# Tuning an antibody Fv against an RNA polymerase alpha C-terminal domain protein

The target was an RNA polymerase alpha subunit C-terminal domain-containing protein from a Planctomycetaceae bacterium.

Target sequence: MGVRSLGDLTRTSEQELLTSKNFGETSLIEIRDMLHSKGLDLGQFAHERSEPEPSFDTSNMSPDEQALLDRPIADLNLSVRARKCMVRLGISTIGELARRSQDDLLECKNFGVTSLNEVREKLGQLNLKLRGD

Starting Fv, numbered sequentially along each chain: VH: DVQLQESGPSLVKPSQTLSLTCSVTGDSITSDDWSWIRKFPGNRLEYMGYVDDDGDTFYNPSLKSRISITRDTSKNQYYLDLNSVTTEDTATYYCANQDLDYWGQGTLVTVSA VL: DIVLTQSPATLSVTPGNSVSLSCRASQSVVKKLHWYQQKSHESPRLLIKYISKLESGIPSRFSGSGSGTDFTLSINSVETEDFGMYFCQQSFGDPLTFGGGTKLEIK

Modelled complex:
Amino acid sequence: MGVRSLGDLTRTSEQELLTSKNFGETSLIEIRDMLHSKGLDLGQFAHERSEPEPSFDTSNMSPDEQALLDRPIADLNLSVRARKCMVRLGISTIGELARRSQDDLLECKNFGVTSLNEVREKLGQLNLKLRGD
Amino acid sequence: DVQLQESGPSLVKPSQTLSLTCSVTGDSITSDDWSWIRKFPGNRLEYMGYVDDDGDTFYNPSLKSRISITRDTSKNQYYLDLNSVTTEDTATYYCANQDLDYWGQGTLVTVSA
Amino acid sequence: DIVLTQSPATLSVTPGNSVSLSCRASQSVVKKLHWYQQKSHESPRLLIKYISKLESGIPSRFSGSGSGTDFTLSINSVETEDFGMYFCQQSFGDPLTFGGGTKLEIK
Repeated sequence: MGVRSLGDLTRTSEQELLTSKNFGETSLIEIRDMLHSKGLDLGQFAHERSEPEPSFDTSNMSPDEQALLDRPIADLNLSVRARKCMVRLGISTIGELARRSQDDLLECKNFGVTSLNEVREKLGQLNLKLRGD
Repeated sequence: DVQLQESGPSLVKPSQTLSLTCSVTGDSITSDDWSWIRKFPGNRLEYMGYVDDDGDTFYNPSLKSRISITRDTSKNQYYLDLNSVTTEDTATYYCANQDLDYWGQGTLVTVSA
Repeated sequence: DIVLTQSPATLSVTPGNSVSLSCRASQSVVKKLHWYQQKSHESPRLLIKYISKLESGIPSRFSGSGSGTDFTLSINSVETEDFGMYFCQQSFGDPLTFGGGTKLEIK
């Protein structure tokens, strides 16, 4: 199962975890307790998960490239409307943004083509793109 | 349960400022983004702009030098000011939330010498 | 501005028949295309959001479809209360824009 972050866990349903080999009820309780300590819940954004992620192959990334993905979203200097969408969707790092599709972002109120083009431009300056671009 | 009601003058002279108030009940104006829309004679609708939950604004570029949208959170009201009006600004003015699913009843403003 | 062109301007129909109203966008609005009804002396009423999502309280004879730049509002078996103006509206580009409207009237 391709769960790599707290964000991935919030997009993974309880049933998906339980169908994984070597993943039992004790592990589920531990994960749920950890998420609850951070104010999160397992699968709360499961509807936002899509097919095989065109996510970064982190095995080929240098330490500097991996560190880029962990940098705060504020480093992109997005406009007010784009920043408000990041907060609403719970996107706090550049890596989290790059794992989202245009359709995910367009669900935000007041996020349209102007904000989408801005996000694409800022990610492109870092040799990154939205999921599915 | 959210209700919006426009108020203000029905007649404004050319070159003056058109000022309207939207009173919101059933929710706090800090809980949403709030818009002004107008409908011209002949059924053309024009989106004018919004003020958001933090007080930031967006204005239609066609109106940018003339429009101001403000709010008073203590009165749960938001406002439209449109400067330097002409007869072409004659329209029915609506307040609405930004998702445009709650609308006021509309108020006709005529601009005439 | 994204221009929405509605056709026909007026559509005359006998109650009980079905109709389709067209909305064309000057560029893709992705899925941010919505439909409103406005009767005389009333405010606009949201019917459908995001191409095809029917609003609560709207009769199931209304439906929306389309993709790209071409969108359709369909009314299956028109009833007398359906006569009035219909507008499409896009929320993808700034500013938000409305179509010019289609008047649905009794034949």

All structures and binding outcomes described here were computed, and none was measured.

## Step 1: Heavy-chain F58Q

Heavy-chain F58Q, in CDR-H2, gave a far poorer predicted binder than the starting design. Phe58 had made no steady contact with the target, yet with glutamine there the antibody could not be placed reliably. The contacts did not explain this loss, though the aromatic ring may have supported the surrounding binding surface. The starting design remained the current lead.

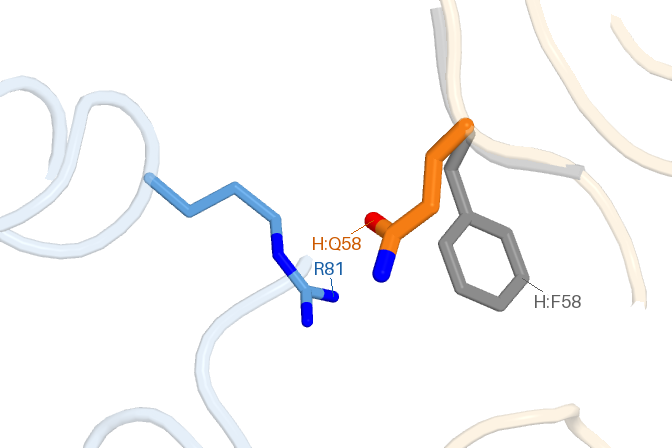
Heavy-chain F58Q laid onto the earlier pose near target Arg81, with the old side chain gray, the new one orange and the target blue. Here and below, any dashes link polar atoms that lie close in one sampled model; the text counts only contacts that most of the models share.

## Step 2: Light-chain K32R

Light-chain K32R, in CDR-L1, was expected to reduce affinity and was dropped. Lys32 had hydrogen-bonded to the backbone of target Leu106, Cys108 and Phe111 while resting against Leu106, and arginine kept all of this. Elsewhere, heavy-chain Phe58 gained contact with target Arg81, but heavy-chain Asp33 lost its salt bridge to target Lys109. The broader guanidinium group may have shifted the fit, so that a conservative swap had a cost on the other chain.

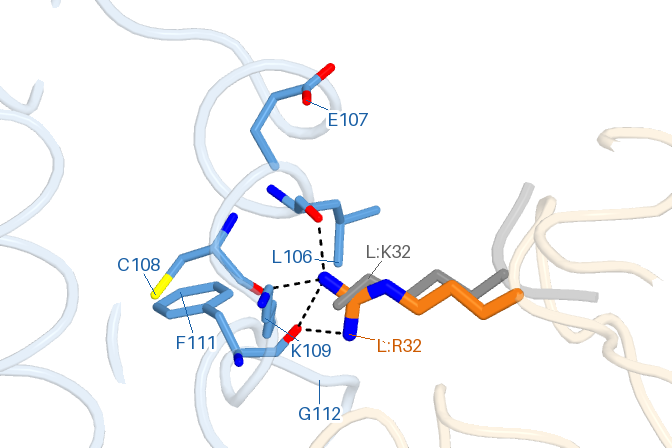
Light-chain K32R beside target Leu106, Cys108, Lys109 and Phe111.

## Step 3: Heavy-chain F58Q and Q98N, light-chain K32R

Combining heavy-chain F58Q and Q98N with light-chain K32R was predicted to be damaging, and the current lead stayed. Gln98, in CDR-H3, had lain against target Lys109 and Asn110 and hydrogen-bonded to the latter. The variant had no dependable binding geometry from which to read new contacts. Since the other two mutations had each been unfavorable alone, this step revealed little about Q98N.

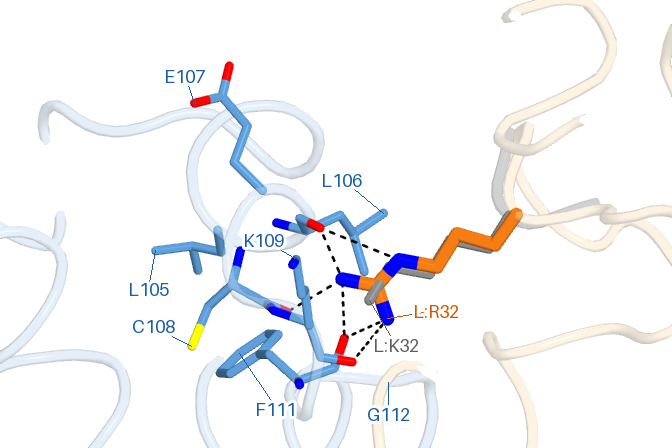
Light-chain K32R in the combined variant, near target Leu106, Cys108 and Phe111.

## Step 4: Heavy-chain Y50N, D56R and D99N

Heavy-chain Y50N, D56R and D99N together were expected to reduce affinity sharply and were discarded. In CDR-H2, Tyr50 had leaned on target Asn110, while Asp56 had contacted target Val80 and formed a salt bridge with target Lys84. Asp99, in CDR-H3, had only grazed target Lys109.

The variant's position on the target was uncertain. Putting arginine opposite Lys84 plausibly turned attraction into repulsion, and removing the tyrosine ring may have cost packing, but the effects could not be separated.

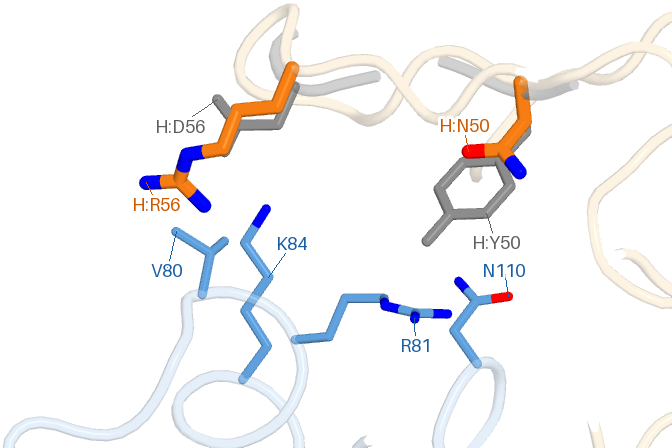
Heavy-chain D56R and Y50N laid onto the earlier pose, with target Val80, Arg81, Lys84 and Asn110.

## Step 5: Light-chain F92L

Light-chain F92L, in CDR-L3, made a poorer predicted binder and was not kept. Phe92 had covered target Leu106, Gly112 and Val113, with a hydrogen bond between its own backbone and that of Val113. No trustworthy complex emerged for the variant. Leucine is also hydrophobic, so this patch may have needed the size or flat face of a ring.

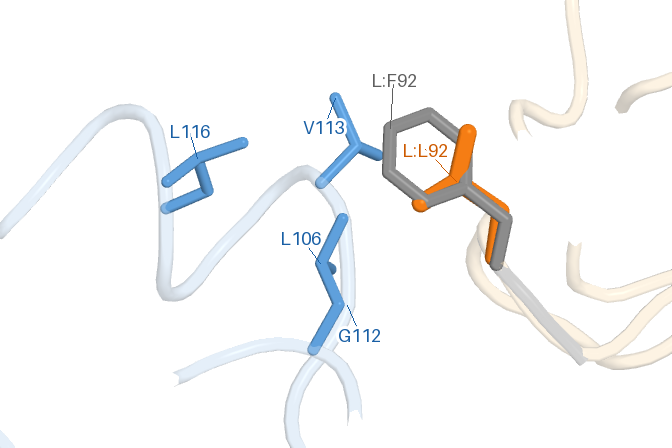
Light-chain F92L laid onto the earlier pose, with target Leu106, Gly112, Val113 and Leu116.

## Step 6: Heavy-chain Q98N, light-chain V30Y and F92Y

Heavy-chain Q98N with light-chain V30Y and F92Y was expected to enhance affinity, and this variant became the current lead. In CDR-L1, Val30 had contacted only target Leu106. Tyr30 kept that contact and also reached target Asp103, lying against it and forming a hydrogen bond. Tyrosine suits such a mixed surface because it offers both a ring and a hydroxyl.

Light-chain Tyr92 retained the contacts with target Leu106 and Val113, including the backbone hydrogen bond, but gave up Gly112. The shorter heavy-chain Asn98 still hydrogen-bonded to target Asn110, without the packing that glutamine had provided. Heavy-chain Phe58 also settled against target Arg81. The reach of Tyr30 was a plausible contributor, but no single mutation could be credited.

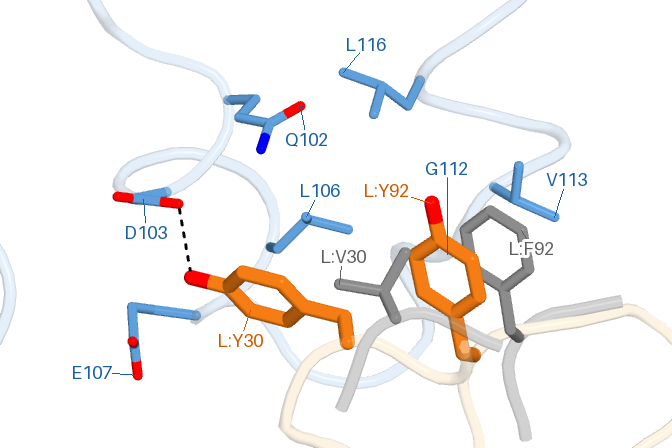
Light-chain F92Y and V30Y with target Asp103, Leu106, Val113 and their neighbors.

## Step 7: Heavy-chain D33I, Y50L and F58N

The heavy-chain set D33I, Y50L and F58N was predicted to be severely damaging and was rejected. Asp33, in CDR-H1, had formed a salt bridge with target Lys109 and a hydrogen bond with target Asn110, neither of which an isoleucine side chain can make. The other mutations removed the rings resting on target Asn110 and Arg81. The variant could not be positioned with confidence, and any of these changes might have been responsible.

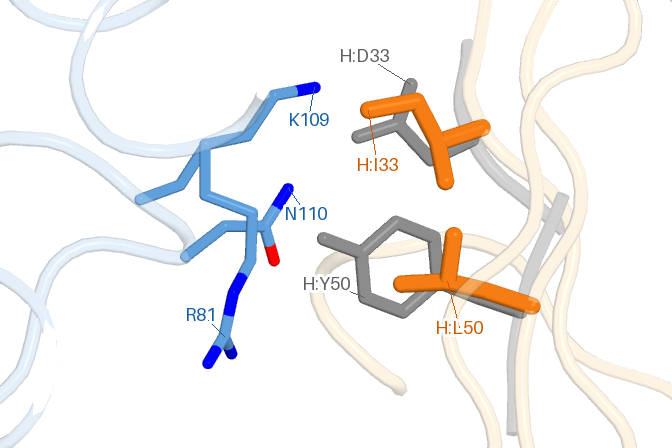
Heavy-chain D33I and Y50L laid onto the earlier pose, with target Arg81, Lys109 and Asn110.

## Step 8: Heavy-chain D99A

Heavy-chain D99A produced a better predicted binder and was carried into the current lead. Asp99 had made only glancing contact with target Lys109, and alanine had no lasting target contact. Light-chain Lys32 also lost its hydrogen bond to the backbone of target Cys108, so the contacts did not account for the gain. One possibility was that the carboxylate had paid a price for shedding water without forming a good salt bridge in return.

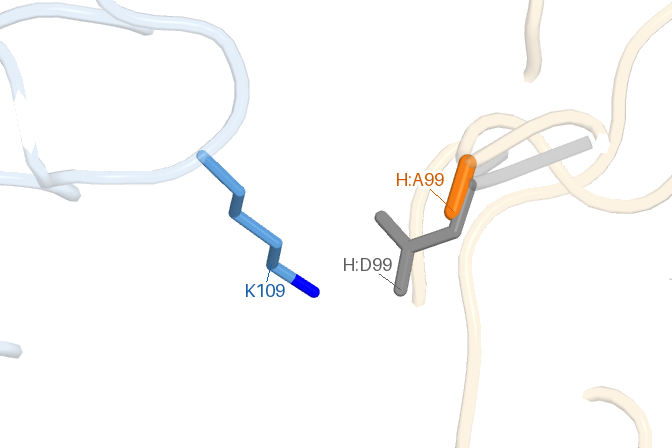
Heavy-chain D99A near target Lys109.

## Step 9: Light-chain D94H

Light-chain D94H, in CDR-L3, was expected to reduce affinity, leaving the current lead unchanged. Asp94 had formed a salt bridge with target Arg81 and a hydrogen bond with target Thr114. Histidine instead rested against Arg81 and Asn110 of the target. Meanwhile, heavy-chain Phe58 lost contact with Arg81, and heavy-chain Asn98 lost its hydrogen bond to Asn110. The new packing apparently could not replace the charge pair and the neighboring contacts.

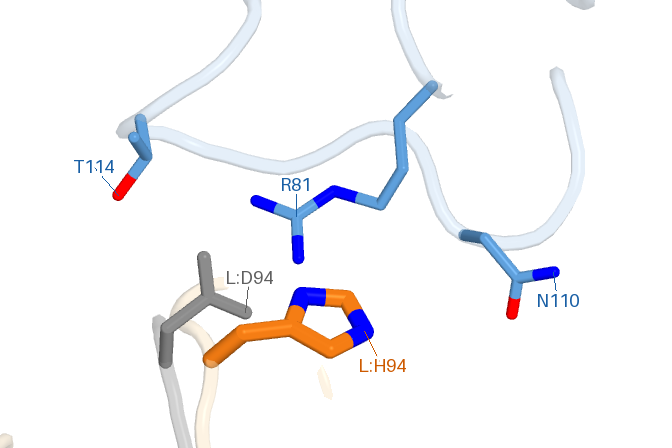
Light-chain D94H with target Arg81, Asn110 and Thr114.

## Step 10: Light-chain G93E

With light-chain G93E, the antibody was a much poorer predicted binder, and glycine was retained. Gly93 had only brushed target Val113, and the variant yielded no reliable pose. This position lay between light-chain Tyr92 and Asp94, both of which engaged the target. Glutamate may have crowded the interface or disfavored a loop shape that glycine allowed.

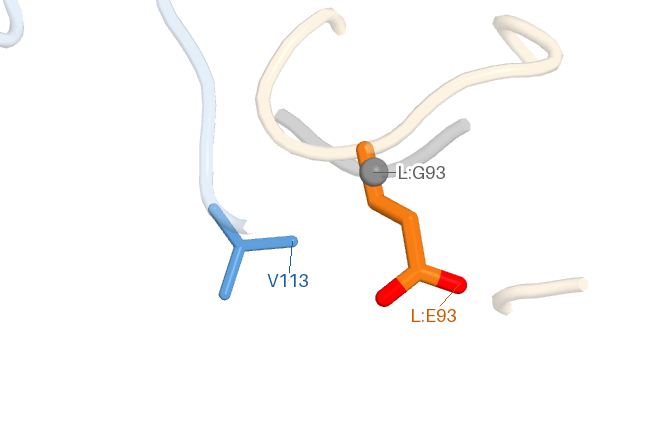
Light-chain G93E beside target Val113.

## Step 11: Light-chain Y30R

Light-chain Y30R was predicted to be strongly damaging and was set aside. Arginine formed a salt bridge with target Asp103, replacing tyrosine's hydrogen bond, but the close fit against target Asp103 and Leu106 disappeared. This suggested that the ring's coverage mattered more than charge pairing. An exposed salt bridge often contributes little, because water already solvates both partners well.

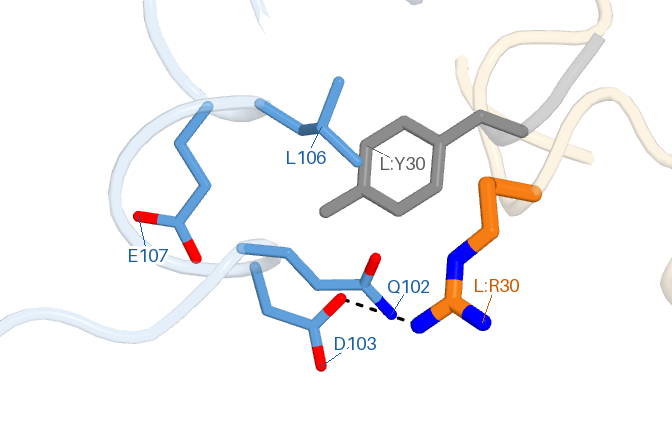
Light-chain Y30R with target Gln102, Asp103, Leu106 and Glu107.

## Step 12: Heavy-chain F58W and N98T, light-chain Y92I

Heavy-chain F58W and N98T with light-chain Y92I gave a poorer predicted binder, and none was carried forward. Trp58 still lay against target Arg81, whereas Thr98 lost the hydrogen bond to target Asn110 and scarcely reached it. Ile92 preserved tyrosine's contacts and added target Gly112.

Nearby, light-chain Tyr30 moved from target Asp103 to Gln102, and light-chain Lys32 regained its bond to the backbone of target Cys108. The lost interactions with Asn110 and Asp103 may have outweighed the gains, but the cost could not be assigned to one mutation.

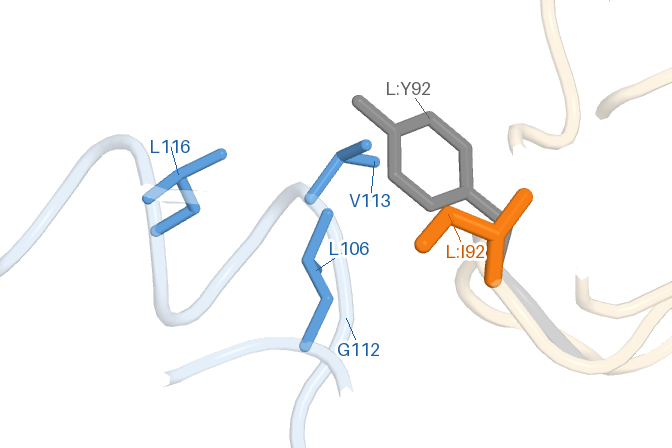
Light-chain Y92I with target Leu106, Gly112, Val113 and Leu116.

## Step 13: Heavy-chain Y50W

Heavy-chain Y50W was expected to reduce affinity greatly, so tyrosine stayed. Tyr50 had sat against target Asn110, whereas tryptophan met target Arg81. Packing was lost along CDR-H2: Asp54 against target Lys84, Asp56 against target Val80, and Phe58 against target Arg81. The larger ring system probably disturbed how the whole loop was seated.

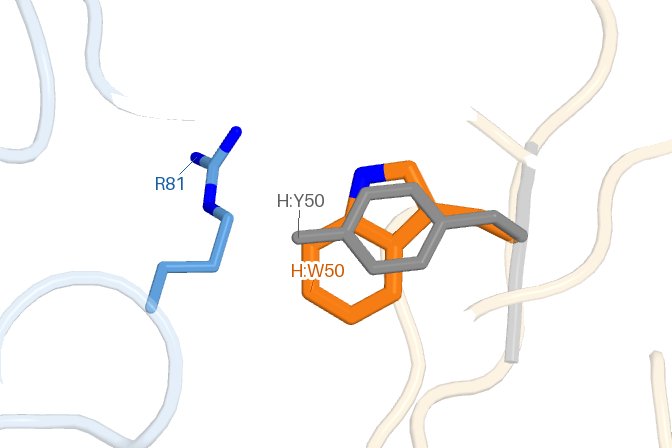
Heavy-chain Y50W near target Arg81, with the old binder laid onto the new pose.

## Step 14: Heavy-chain D53E

Heavy-chain D53E, in CDR-H2, was predicted to be advantageous and joined the current lead. Asp53 had paired with target Lys84 in the starting design, but by this stage it had no steady partner. Glutamate formed a salt bridge with target Lys109, presumably because its extra methylene brought the charge within reach. The gain came even though heavy-chain Asn98 lost its hydrogen bond to target Asn110.

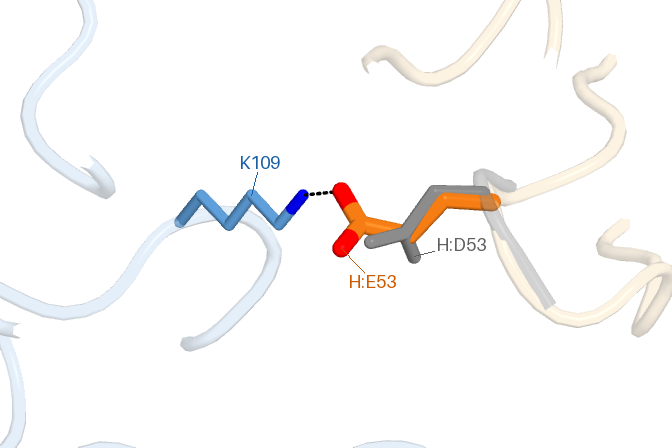
Heavy-chain D53E near target Lys109, with the old binder laid onto the new pose.

## Step 15: Heavy-chain F58Q

Heavy-chain F58Q, now made in the current lead, gave a poorer predicted binder and was dropped. Both phenylalanine and glutamine lay against target Arg81, so a change of partner was not the cause. An aromatic face can make a cation–π interaction with arginine, which might have favored phenylalanine here. Because glutamine had also been unfavorable in step 1, before that contact appeared, the ring may have had a structural role too.

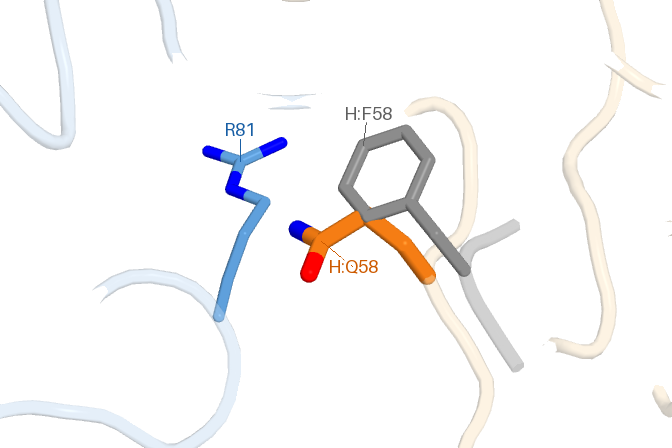
Heavy-chain F58Q beside target Arg81.

## Step 16: Light-chain D94S

Light-chain D94S was predicted to be damaging and was not adopted. Serine only skimmed target Arg81, losing both the salt bridge to it and the hydrogen bond to target Thr114. With the larger histidine and the smaller serine each falling short, the carboxylate itself appeared to be what mattered.

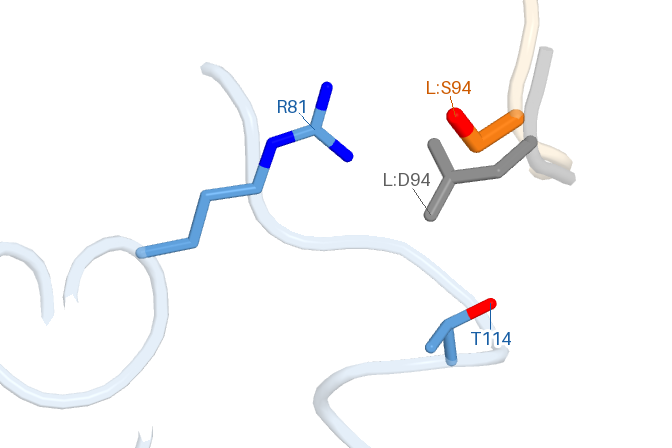
Light-chain D94S with target Arg81 and Thr114.

## Step 17: Light-chain Y92L

Light-chain Y92L was expected to reduce affinity substantially, and the current lead stood. Leucine kept the contacts with target Leu106 and Val113, including the backbone hydrogen bond, and added target Gly112. Light-chain Tyr30, however, switched its hydrogen bond from target Asp103 to Gln102 and came to rest against the latter. A similar shift had accompanied isoleucine in step 12. A ring at position 92 may therefore have both filled the hydrophobic patch and helped to position its neighbors.

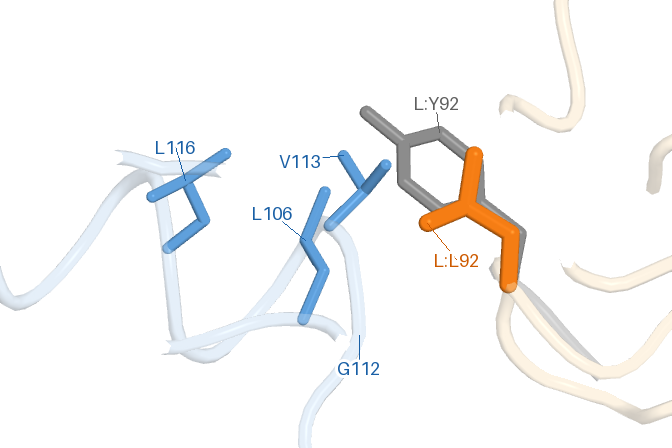
Light-chain Y92L with target Leu106, Gly112, Val113 and Leu116.

## The final design

The best design was the one from step 14, carrying heavy-chain D53E, Q98N and D99A with light-chain V30Y and F92Y. It was a far better predicted binder than the starting Fv, and its interface was modelled with moderate confidence.

Final Fv: VH: DVQLQESGPSLVKPSQTLSLTCSVTGDSITSDDWSWIRKFPGNRLEYMGYVDEDGDTFYNPSLKSRISITRDTSKNQYYLDLNSVTTEDTATYYCANNALDYWGQGTLVTVSA VL: DIVLTQSPATLSVTPGNSVSLSCRASQSVYKKLHWYQQKSHESPRLLIKYISKLESGIPSRFSGSGSGTDFTLSINSVETEDFGMYFCQQSYGDPLTFGGGTKLEIK

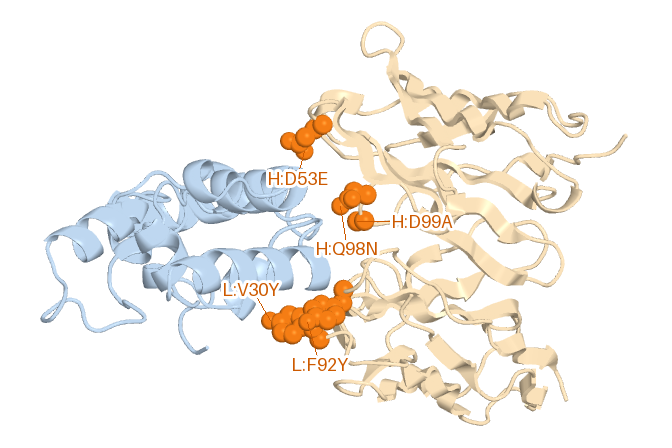
The final complex, with the target pale blue, the binder pale orange and the side chains that differ from the start as orange spheres.

## What this target wants from a binder

The predictions favored well-placed acidic side chains against the target's basic residues. Heavy-chain Asp52, Asp54 and Asp56 paired with target Lys84, heavy-chain Asp33 and Glu53 with target Lys109, and light-chain Asp94 with target Arg81. Of these, only positions 53 and 94 were tested by single mutations. At heavy-chain position 99, where the acid had no firm partner, alanine was preferred.

They also favored aromatic rings: light-chain Tyr30 on target Asp103 and Leu106, light-chain Tyr92 on target Leu106 and Val113, heavy-chain Tyr50 on target Asn110, and heavy-chain Phe58 on target Arg81. Lysine was preferred to arginine at light-chain position 32, where it bonded to the target backbone, and glycine to glutamate at light-chain position 93.

The predictions argued against trading those rings for aliphatic, polar or charged side chains, enlarging heavy-chain Tyr50 to tryptophan, or removing the acid at light-chain position 94. Arginine opposite target Lys84 also looked unfavorable, although it was tried only alongside other mutations.